A small alanine near the end of a helix marked the binding site on this ferredoxin from Emticicia, offering both its methyl group and its backbone to a nanobody amid much longer, charged side chains. All structures and outcomes here were computed rather than measured, so experiments might tell a different story.

Target sequence: MIPQKYQACIDACADCIVACKDASTEDLKEDDIEMMARSIKLDHDCAAVCILAMQSMASDSELVKQICKLCVEVCTICAEECDKYDYMEQCKICSEACRKCAIECAKM

Starting nanobody: QVQLQESGGGLVQAGGSLRLSCAASGRTSSLKSMAWFRQTPGKEREFVAAITWRGGLTLYADSVKGRLTISRGNAKNTVSLQMNVLKPDDTAVYYCAAGESFLVGDVDYWGQGTQVTVSS

Here is the predicted structure of the unmutated complex.
Amino acid sequence: MIPQKYQACIDACADCIVACKDASTEDLKEDDIEMMARSIKLDHDCAAVCILAMQSMASDSELVKQICKLCVEVCTICAEECDKYDYMEQCKICSEACRKCAIECAKM
Amino acid sequence: QVQLQESGGGLVQAGGSLRLSCAASGRTSSLKSMAWFRQTPGKEREFVAAITWRGGLTLYADSVKGRLTISRGNAKNTVSLQMNVLKPDDTAVYYCAAGESFLVGDVDYWGQGTQVTVSS
Repeated sequence: MIPQKYQACIDACADCIVACKDASTEDLKEDDIEMMARSIKLDHDCAAVCILAMQSMASDSELVKQICKLCVEVCTICAEECDKYDYMEQCKICSEACRKCAIECAKM
Repeated sequence: QVQLQESGGGLVQAGGSLRLSCAASGRTSSLKSMAWFRQTPGKEREFVAAITWRGGLTLYADSVKGRLTISRGNAKNTVSLQMNVLKPDDTAVYYCAAGESFLVGDVDYWGQGTQVTVSS
């Protein structure tokens, strides 16, 4: 059974993963892809780390704290980059999801 | 080595407000978070609020949400705790805390504490 203490963080990571993948996909449709390049790369990094965090929490890994430290950092960086493009709906949603995920990971 | 100095504690009537401040000095470049904890006699030190340096993420204990606000202070390496609508239950020694980790429970440095007393 997944420890109840992790549930809020797992849920936030799941939402963040979806938001980051949607944002990277939608960003590729922009005329100026070069402008979006850093955001797209950070979206992928953020999603990957959130997946790792969910897996570690689901298994009650010895490494949950270390992985969550990384997760806070990458989600913060991703949210800051997404904020530059908050006039695009996918970027606004991604920034909000990343901040919520960072907050929940910081509680670990 | 980091040193933390709290200020702003004191006596206030129920319903009143108080603003605590904490200044960090020394080797502060490694700090990633600062927080406030509080302790009443005979009880464990309890988390109140935290803020991360990067991103300015704020976290609060459920018991204080909506009444207490943590923010970066005006001076470098300073945090404030605005305390509104104070209740006698808020009476405690308030400790500033700082960490070299984004995890707000990983406290590396503690202040000496400042007394907050809320009278009815």

Residues were numbered sequentially along each chain, not by an antibody scheme. The alanine, target Ala106, formed a backbone-to-backbone hydrogen bond with Val104 in the binder's CDR3 loop. From the same loop, Phe102 and Leu103 rested on the target, and Asp106 paired with target Lys65. The binder's CDR2 supplied nonpolar contacts through Leu57 and Leu59, while its Arg54 formed a salt bridge with target Glu80. Each variant was compared with the parent sequence, the best design up to that point.

## Variant 1: G55P, S101G

Swapping G55P in CDR2 and S101G in CDR3 made the modelled interface deteriorate sharply. Binder Gly55 had grazed target Thr76 and Glu80, and binder Ser101 had brushed target Lys69; now no reliable pose emerged. Proline restricts a backbone and glycine loosens it, so either could have disturbed its loop.

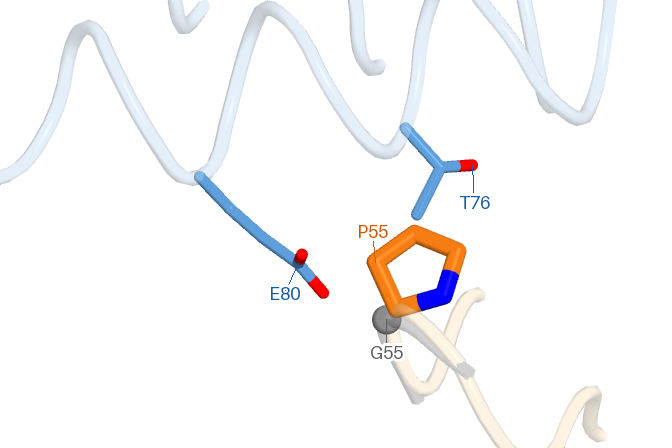
G55P laid onto the parent's pose near target Thr76 and Glu80, with the old side chain gray, the new orange and target residues blue. Only one of the repeated predictions is pictured each time, with dashes for its possible hydrogen bonds; a bond that most other predictions lack is treated as absent in the text.

## Variant 2: R54V, G55H, L57Y, S101Y

The combination R54V, G55H, L57Y and S101Y was far inferior by the score, and its placement was uncertain. Valine could not preserve the salt bridge to target Glu80, and three new rings may have crowded the interface, though no single swap could be blamed.

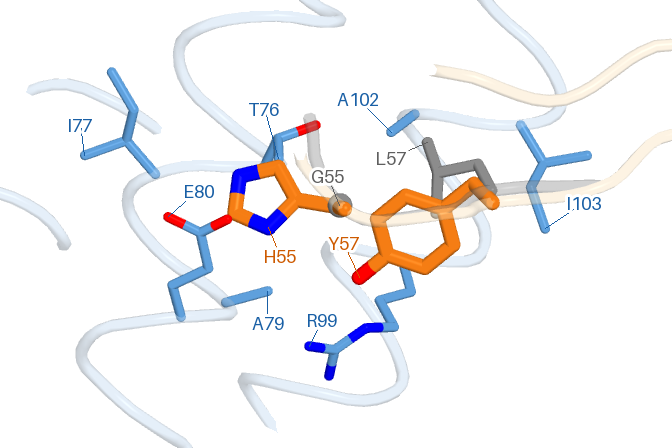
L57Y and G55H overlaid on the parent's pose, near target Thr76, Glu80, Arg99 and Ile103.

## Variant 3: G105F

With G105F in CDR3, the modelled interface improved. Glycine had made no lasting contact, whereas phenylalanine lay against target Lys107, and binder Val104 gained packing on target Ala106. A lysine's hydrocarbon stem can support a ring, which may explain the gain. This became the parent sequence.

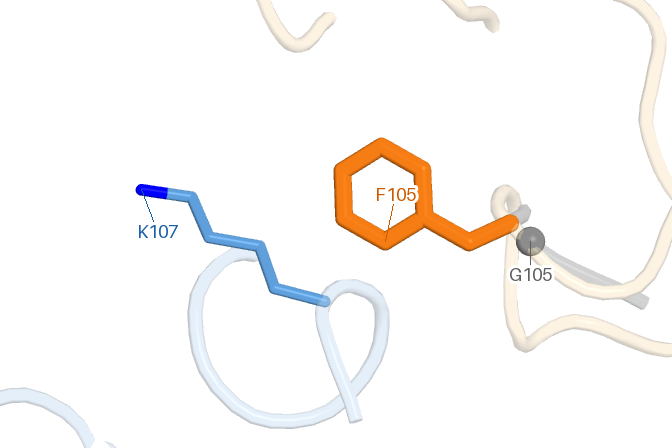
G105F beside target Lys107.

## Variant 4: F102L, F105S

Together, F102L and F105S proved much inferior by the score. The two CDR3 rings had covered target Val72, Glu73 and Lys107, and without them the binder found no convincing position. Lost aromatic surface was a plausible cause, but the swaps were not separated.

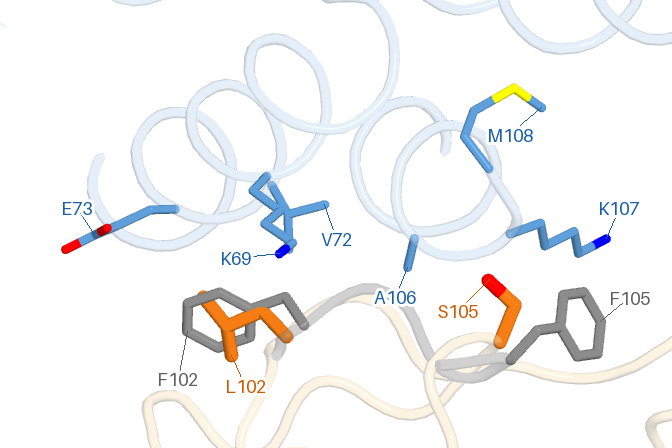
F102L and F105S with target Val72, Glu73, Lys107 and their neighbours.

## Variant 5: L103G

The modelled interface deteriorated severely after L103G. This CDR3 leucine had nestled among target Lys65, Cys68, Lys69, Ala106 and Met108. Glycine left nothing to fill that hollow, and the pose became unreliable, suggesting that the leucine served as a hydrophobic anchor.

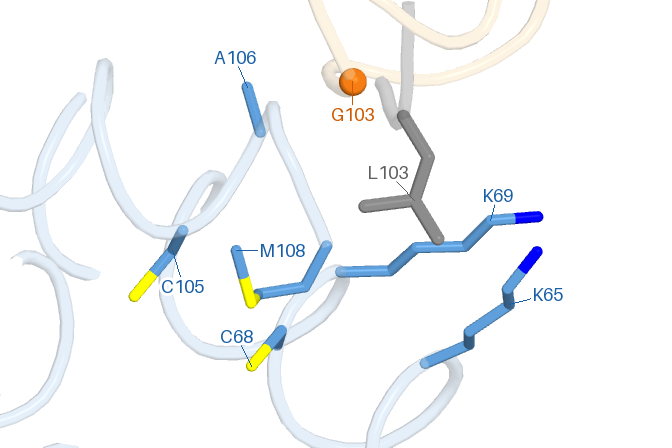
L103G amid target Lys65, Cys68, Lys69, Ala106 and Met108.

## Variant 6: G55R

On its own, G55R was far inferior by the score. The binder's glycine had sat close to target Thr76 and Glu80, and although arginine could in principle pair with that glutamate, no dependable complex formed. Space or backbone shape may have outweighed charge.

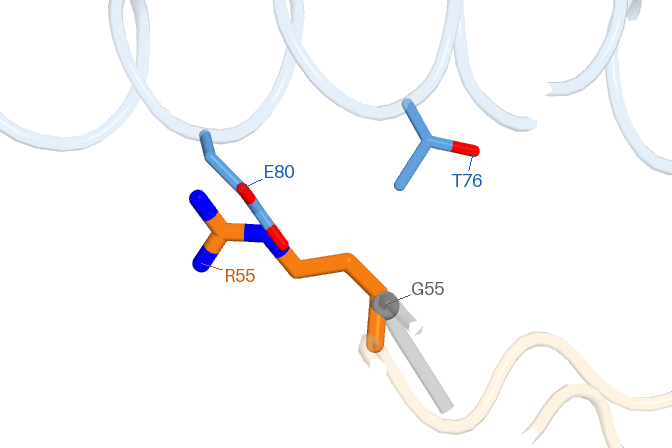
G55R superimposed on the parent's pose by target Thr76 and Glu80.

## Variant 7: G55E

G55E caused a steep deterioration of the modelled interface, leaving the pose unresolved. Repulsion from target Glu80 could not also explain the arginine result. More likely, this part of CDR2 needed glycine's small size or unusual backbone freedom.

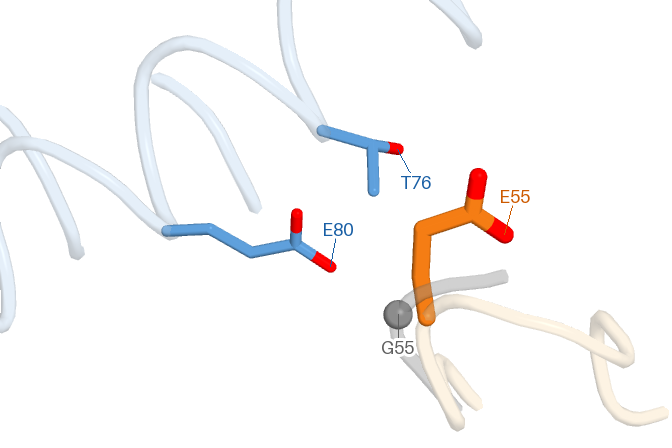
G55E laid onto the parent's pose by target Thr76 and Glu80.

## Variant 8: F102Y

The CDR3 swap F102Y was superior by the score and was carried forward. Tyrosine rested on target Val72 and Glu73 just as phenylalanine had. Its hydroxyl might suit the partly polar surroundings, but the unchanged contacts did not explain the gain.

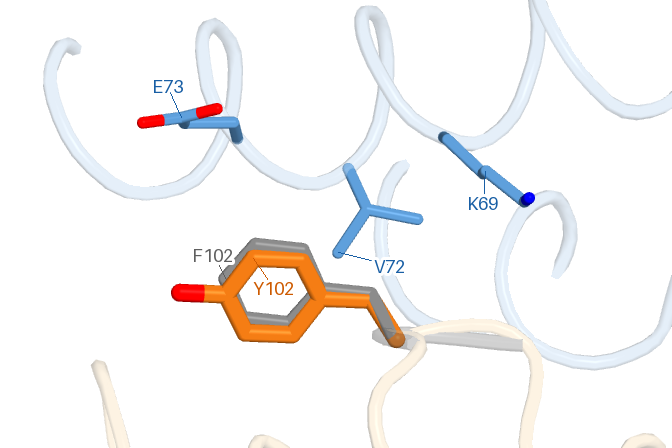
F102Y against target Lys69, Val72 and Glu73.

## Variant 9: Y102P, L103I, F105I, D106M

When CDR3 received Y102P, L103I, F105I and D106M, the modelled interface deteriorated greatly. The binder could no longer be placed with confidence. Two rings were gone, the leucine was reshaped, and the charge that paired with target Lys65 was removed; any of these could have contributed.

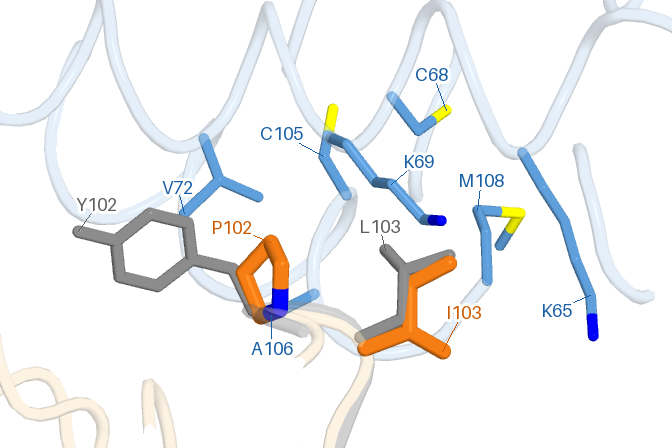
L103I and Y102P on the parent's pose, near target Lys65, Cys68, Val72 and Met108.

## Variant 10: F105R

By the score, F105R was inferior. Arginine only skimmed target Lys107, where the ring had packed, although binder Leu59 gained contact with target Ala106. Bringing a positive charge near the lysine was probably unfavorable.

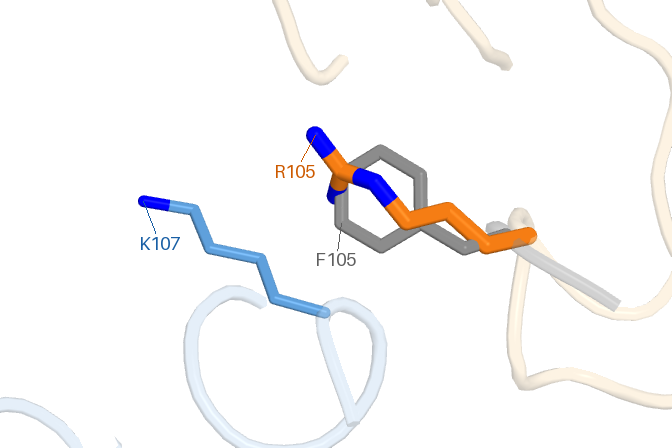
F105R next to target Lys107.

## Variant 11: L57I

The modelled interface deteriorated with L57I in CDR2. Leucine had reached target Arg99, Ala102 and Ile103, while isoleucine kept only the latter two. Branching closer to the backbone may have fitted less well in this parent sequence.

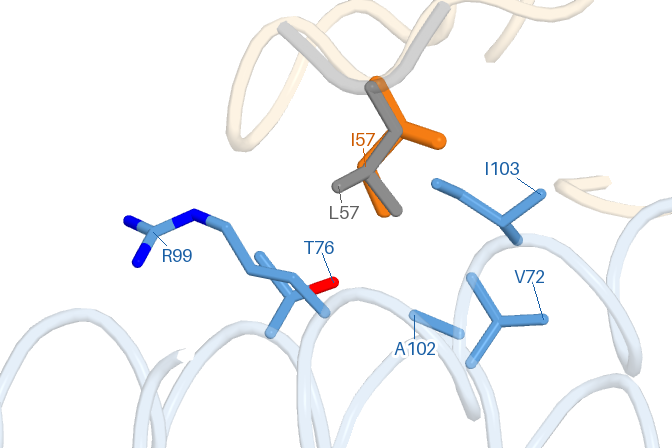
L57I facing target Arg99, Ala102 and Ile103.

## Variant 12: S29D, T52I

Pairing S29D in CDR1 with T52I in CDR2 improved the modelled interface, and both entered the parent sequence. Binder position 29 still made no steady contact, while position 52 gained a light touch on target Ala106. Extra nonpolar surface there, or added negative charge facing a lysine-rich site, might have helped; neither was tested alone.

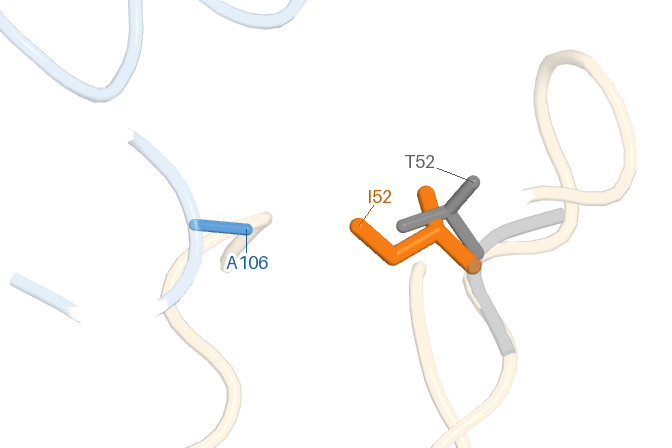
T52I near target Ala106.

## Variant 13: S33I, L57I, G99T, D106E

The set S33I, L57I, G99T and D106E was superior by the score, and all four were kept. Binder Ile57 touched target Thr76 in addition to Arg99 and Ile103, and the longer acid at binder position 106 moved its salt bridge from target Lys65 to Lys69. Binder positions 33 (CDR1) and 99 (CDR3) had no steady target contact before or after.

Elsewhere, target Glu80 gained packing from binder Arg54 and a hydrogen bond from the backbone of binder Gly55, while binder Val104 lost its packing on target Ala106. Since L57I alone had been unfavorable, the changed surroundings may have accommodated it or outweighed its cost.

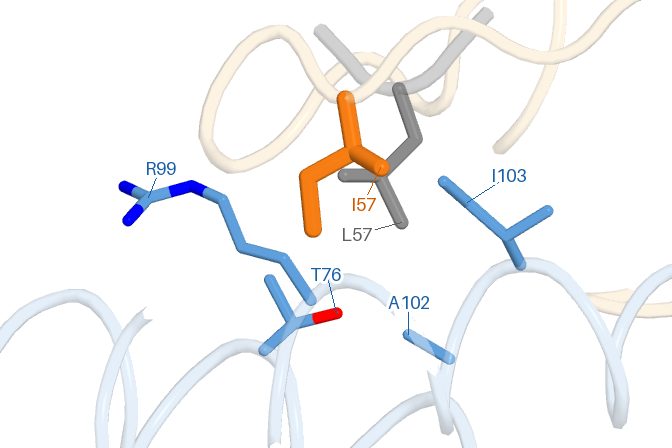
L57I among target Thr76, Arg99, Ala102 and Ile103.

## Variant 14: Y102F

The reversal Y102F left the score essentially unchanged, so tyrosine stayed. Phenylalanine kept target Val72 and Glu73 and also reached Lys69. In this background, the shared ring seemed to matter more than the hydroxyl.

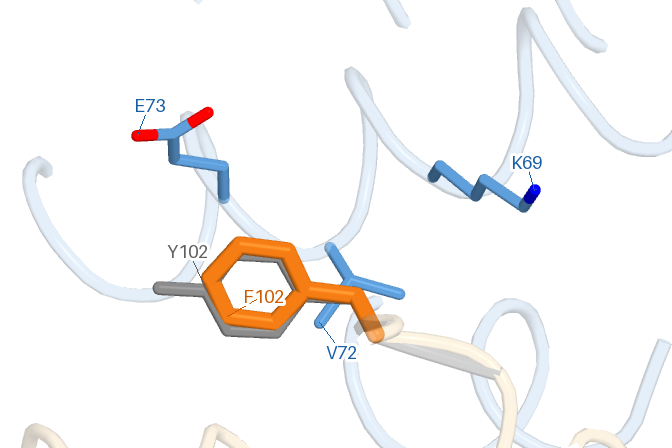
Y102F against target Lys69, Val72 and Glu73.

## Variant 15: F105N

F105N came out about level by the score and was not adopted. Asparagine made only glancing contact with target Lys107, but binder Val104 regained packing on target Ala106, perhaps compensating. The ring was apparently dispensable in this parent sequence.

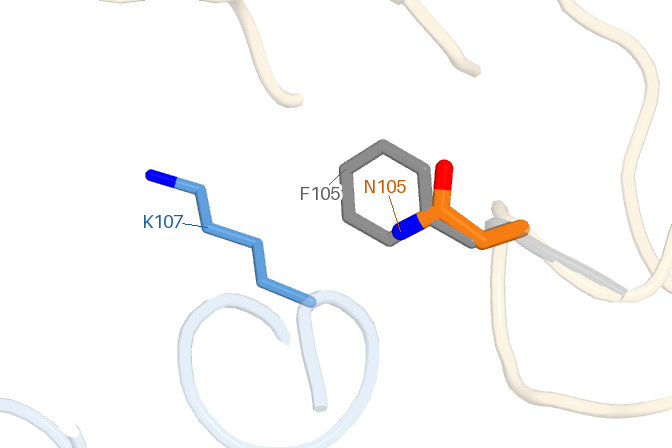
F105N beside target Lys107.

## Variant 16: Y102R

After Y102R, the modelled interface deteriorated drastically, with no trustworthy pose. Arginine might have paired with target Glu73, but it probably covered nonpolar Val72 poorly and brought positive charge near the target's Lys69.

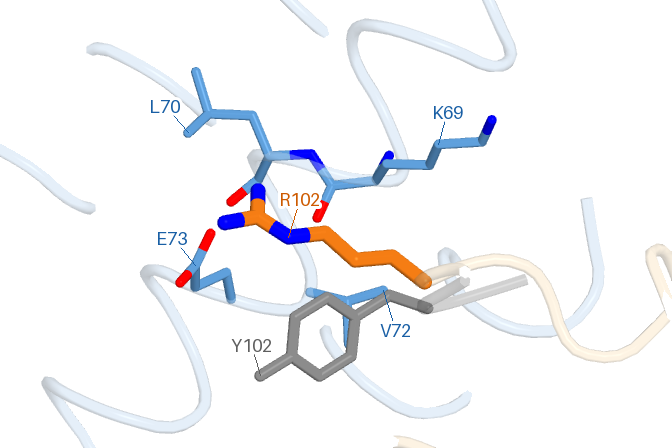
Y102R overlaid on the parent's pose near target Lys69, Val72 and Glu73.

## Variant 17: I52Y, G56N, F105Y, E106D

Combining I52Y, G56N, F105Y and E106D gave a far inferior score and no settled pose. Binder Ile52 had lightly touched target Val72, Thr76, Ala102 and Ala106, so tyrosine may have been too bulky there. Losing a CDR2 glycine, adding a hydroxyl by target Lys107 or shortening the acid that reached target Lys69 could also have mattered.

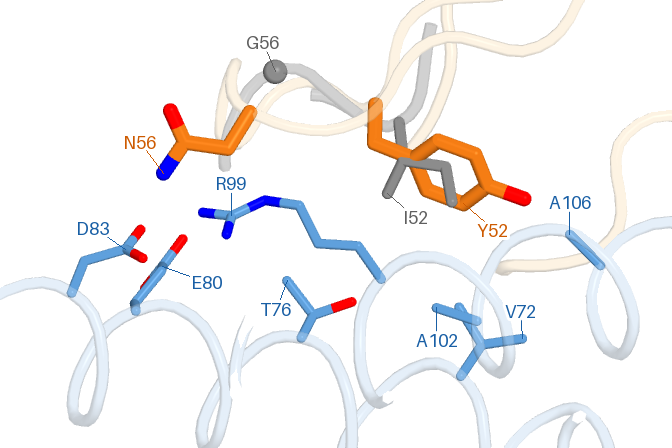
I52Y and G56N with target Val72, Thr76, Glu80, Arg99 and nearby residues.

## Variant 18: T58W, S101Y

The variant carrying T58W and S101Y was inferior by the score. Tryptophan, like threonine, hardly reached target Ile103, while tyrosine settled against target Lys69. Binder Glu106 gained a salt bridge to target Lys65, but binder Arg54 lost its packing on target Thr76. The added CDR3 contacts may have come at the expense of CDR2's fit.

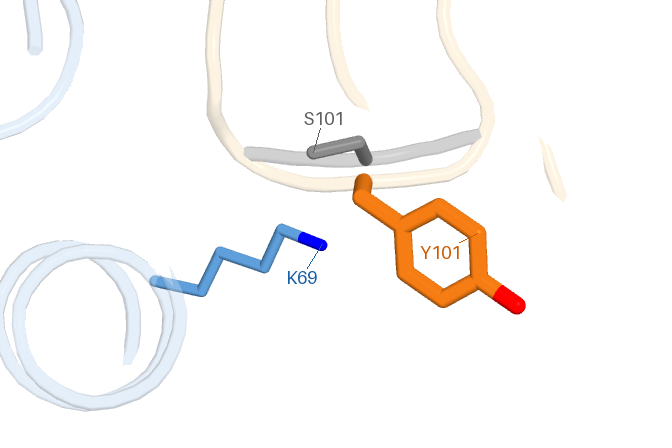
S101Y beside target Lys69.

## Variant 19: S101R

With S101R, the modelled interface deteriorated heavily. The CDR3 serine had just brushed target Lys69, and arginine yielded no credible pose. A long, positive side chain beside that lysine probably caused repulsion, crowding or both.

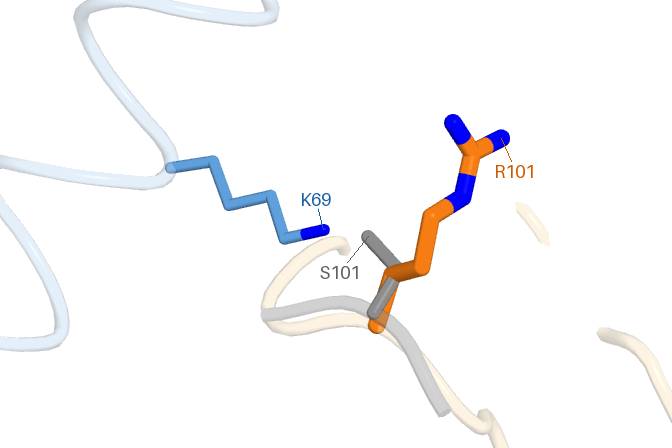
S101R laid onto the parent's pose by target Lys69.

## The resulting design

Variant 13 was the best overall, far superior to the start by the score and with a confidently predicted interface. It carried S29D, S33I, T52I, L57I, G99T, F102Y, G105F and D106E.

Final nanobody: QVQLQESGGGLVQAGGSLRLSCAASGRTDSLKIMAWFRQTPGKEREFVAAIIWRGGITLYADSVKGRLTISRGNAKNTVSLQMNVLKPDDTAVYYCAATESYLVFEVDYWGQGTQVTVSS

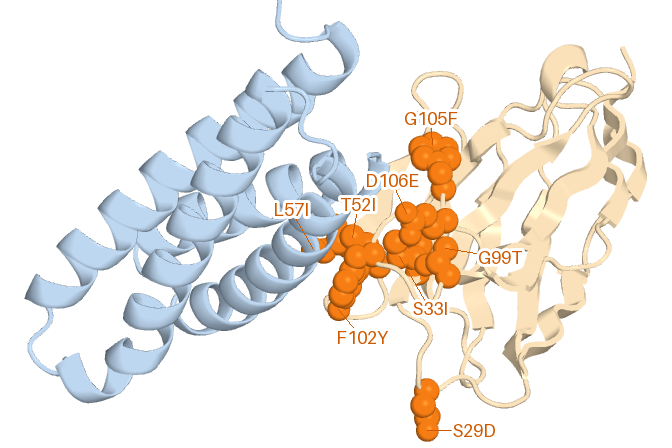
The whole final complex, with the target pale blue, the binder pale orange and side chains that differ from the start as orange spheres.

## What the target wanted

In the binder's CDR3, the predictions favored Leu103 in the hollow by target Cys68 and Met108, an aromatic ring at 102 over target Val72 and Glu73, and the Val104 backbone bonded to target Ala106. An acid at binder position 106 consistently paired with target Lys65 or Lys69. Binder position 105 was more forgiving, accepting phenylalanine or asparagine.

In CDR2, the favored arrangement set Arg54 and Gly55 against target Glu80, even though that arginine lay near the like charge of target Arg38. Aliphatic side chains at binder positions 57 and 59 covered target Ile103, with isoleucine at 57 succeeding only alongside other swaps. The predictions argued against replacing binder Gly55, stripping the side chain from Leu103, giving up the ring at 102, or placing arginine at 101, 102 or 105, close to the target's lysines.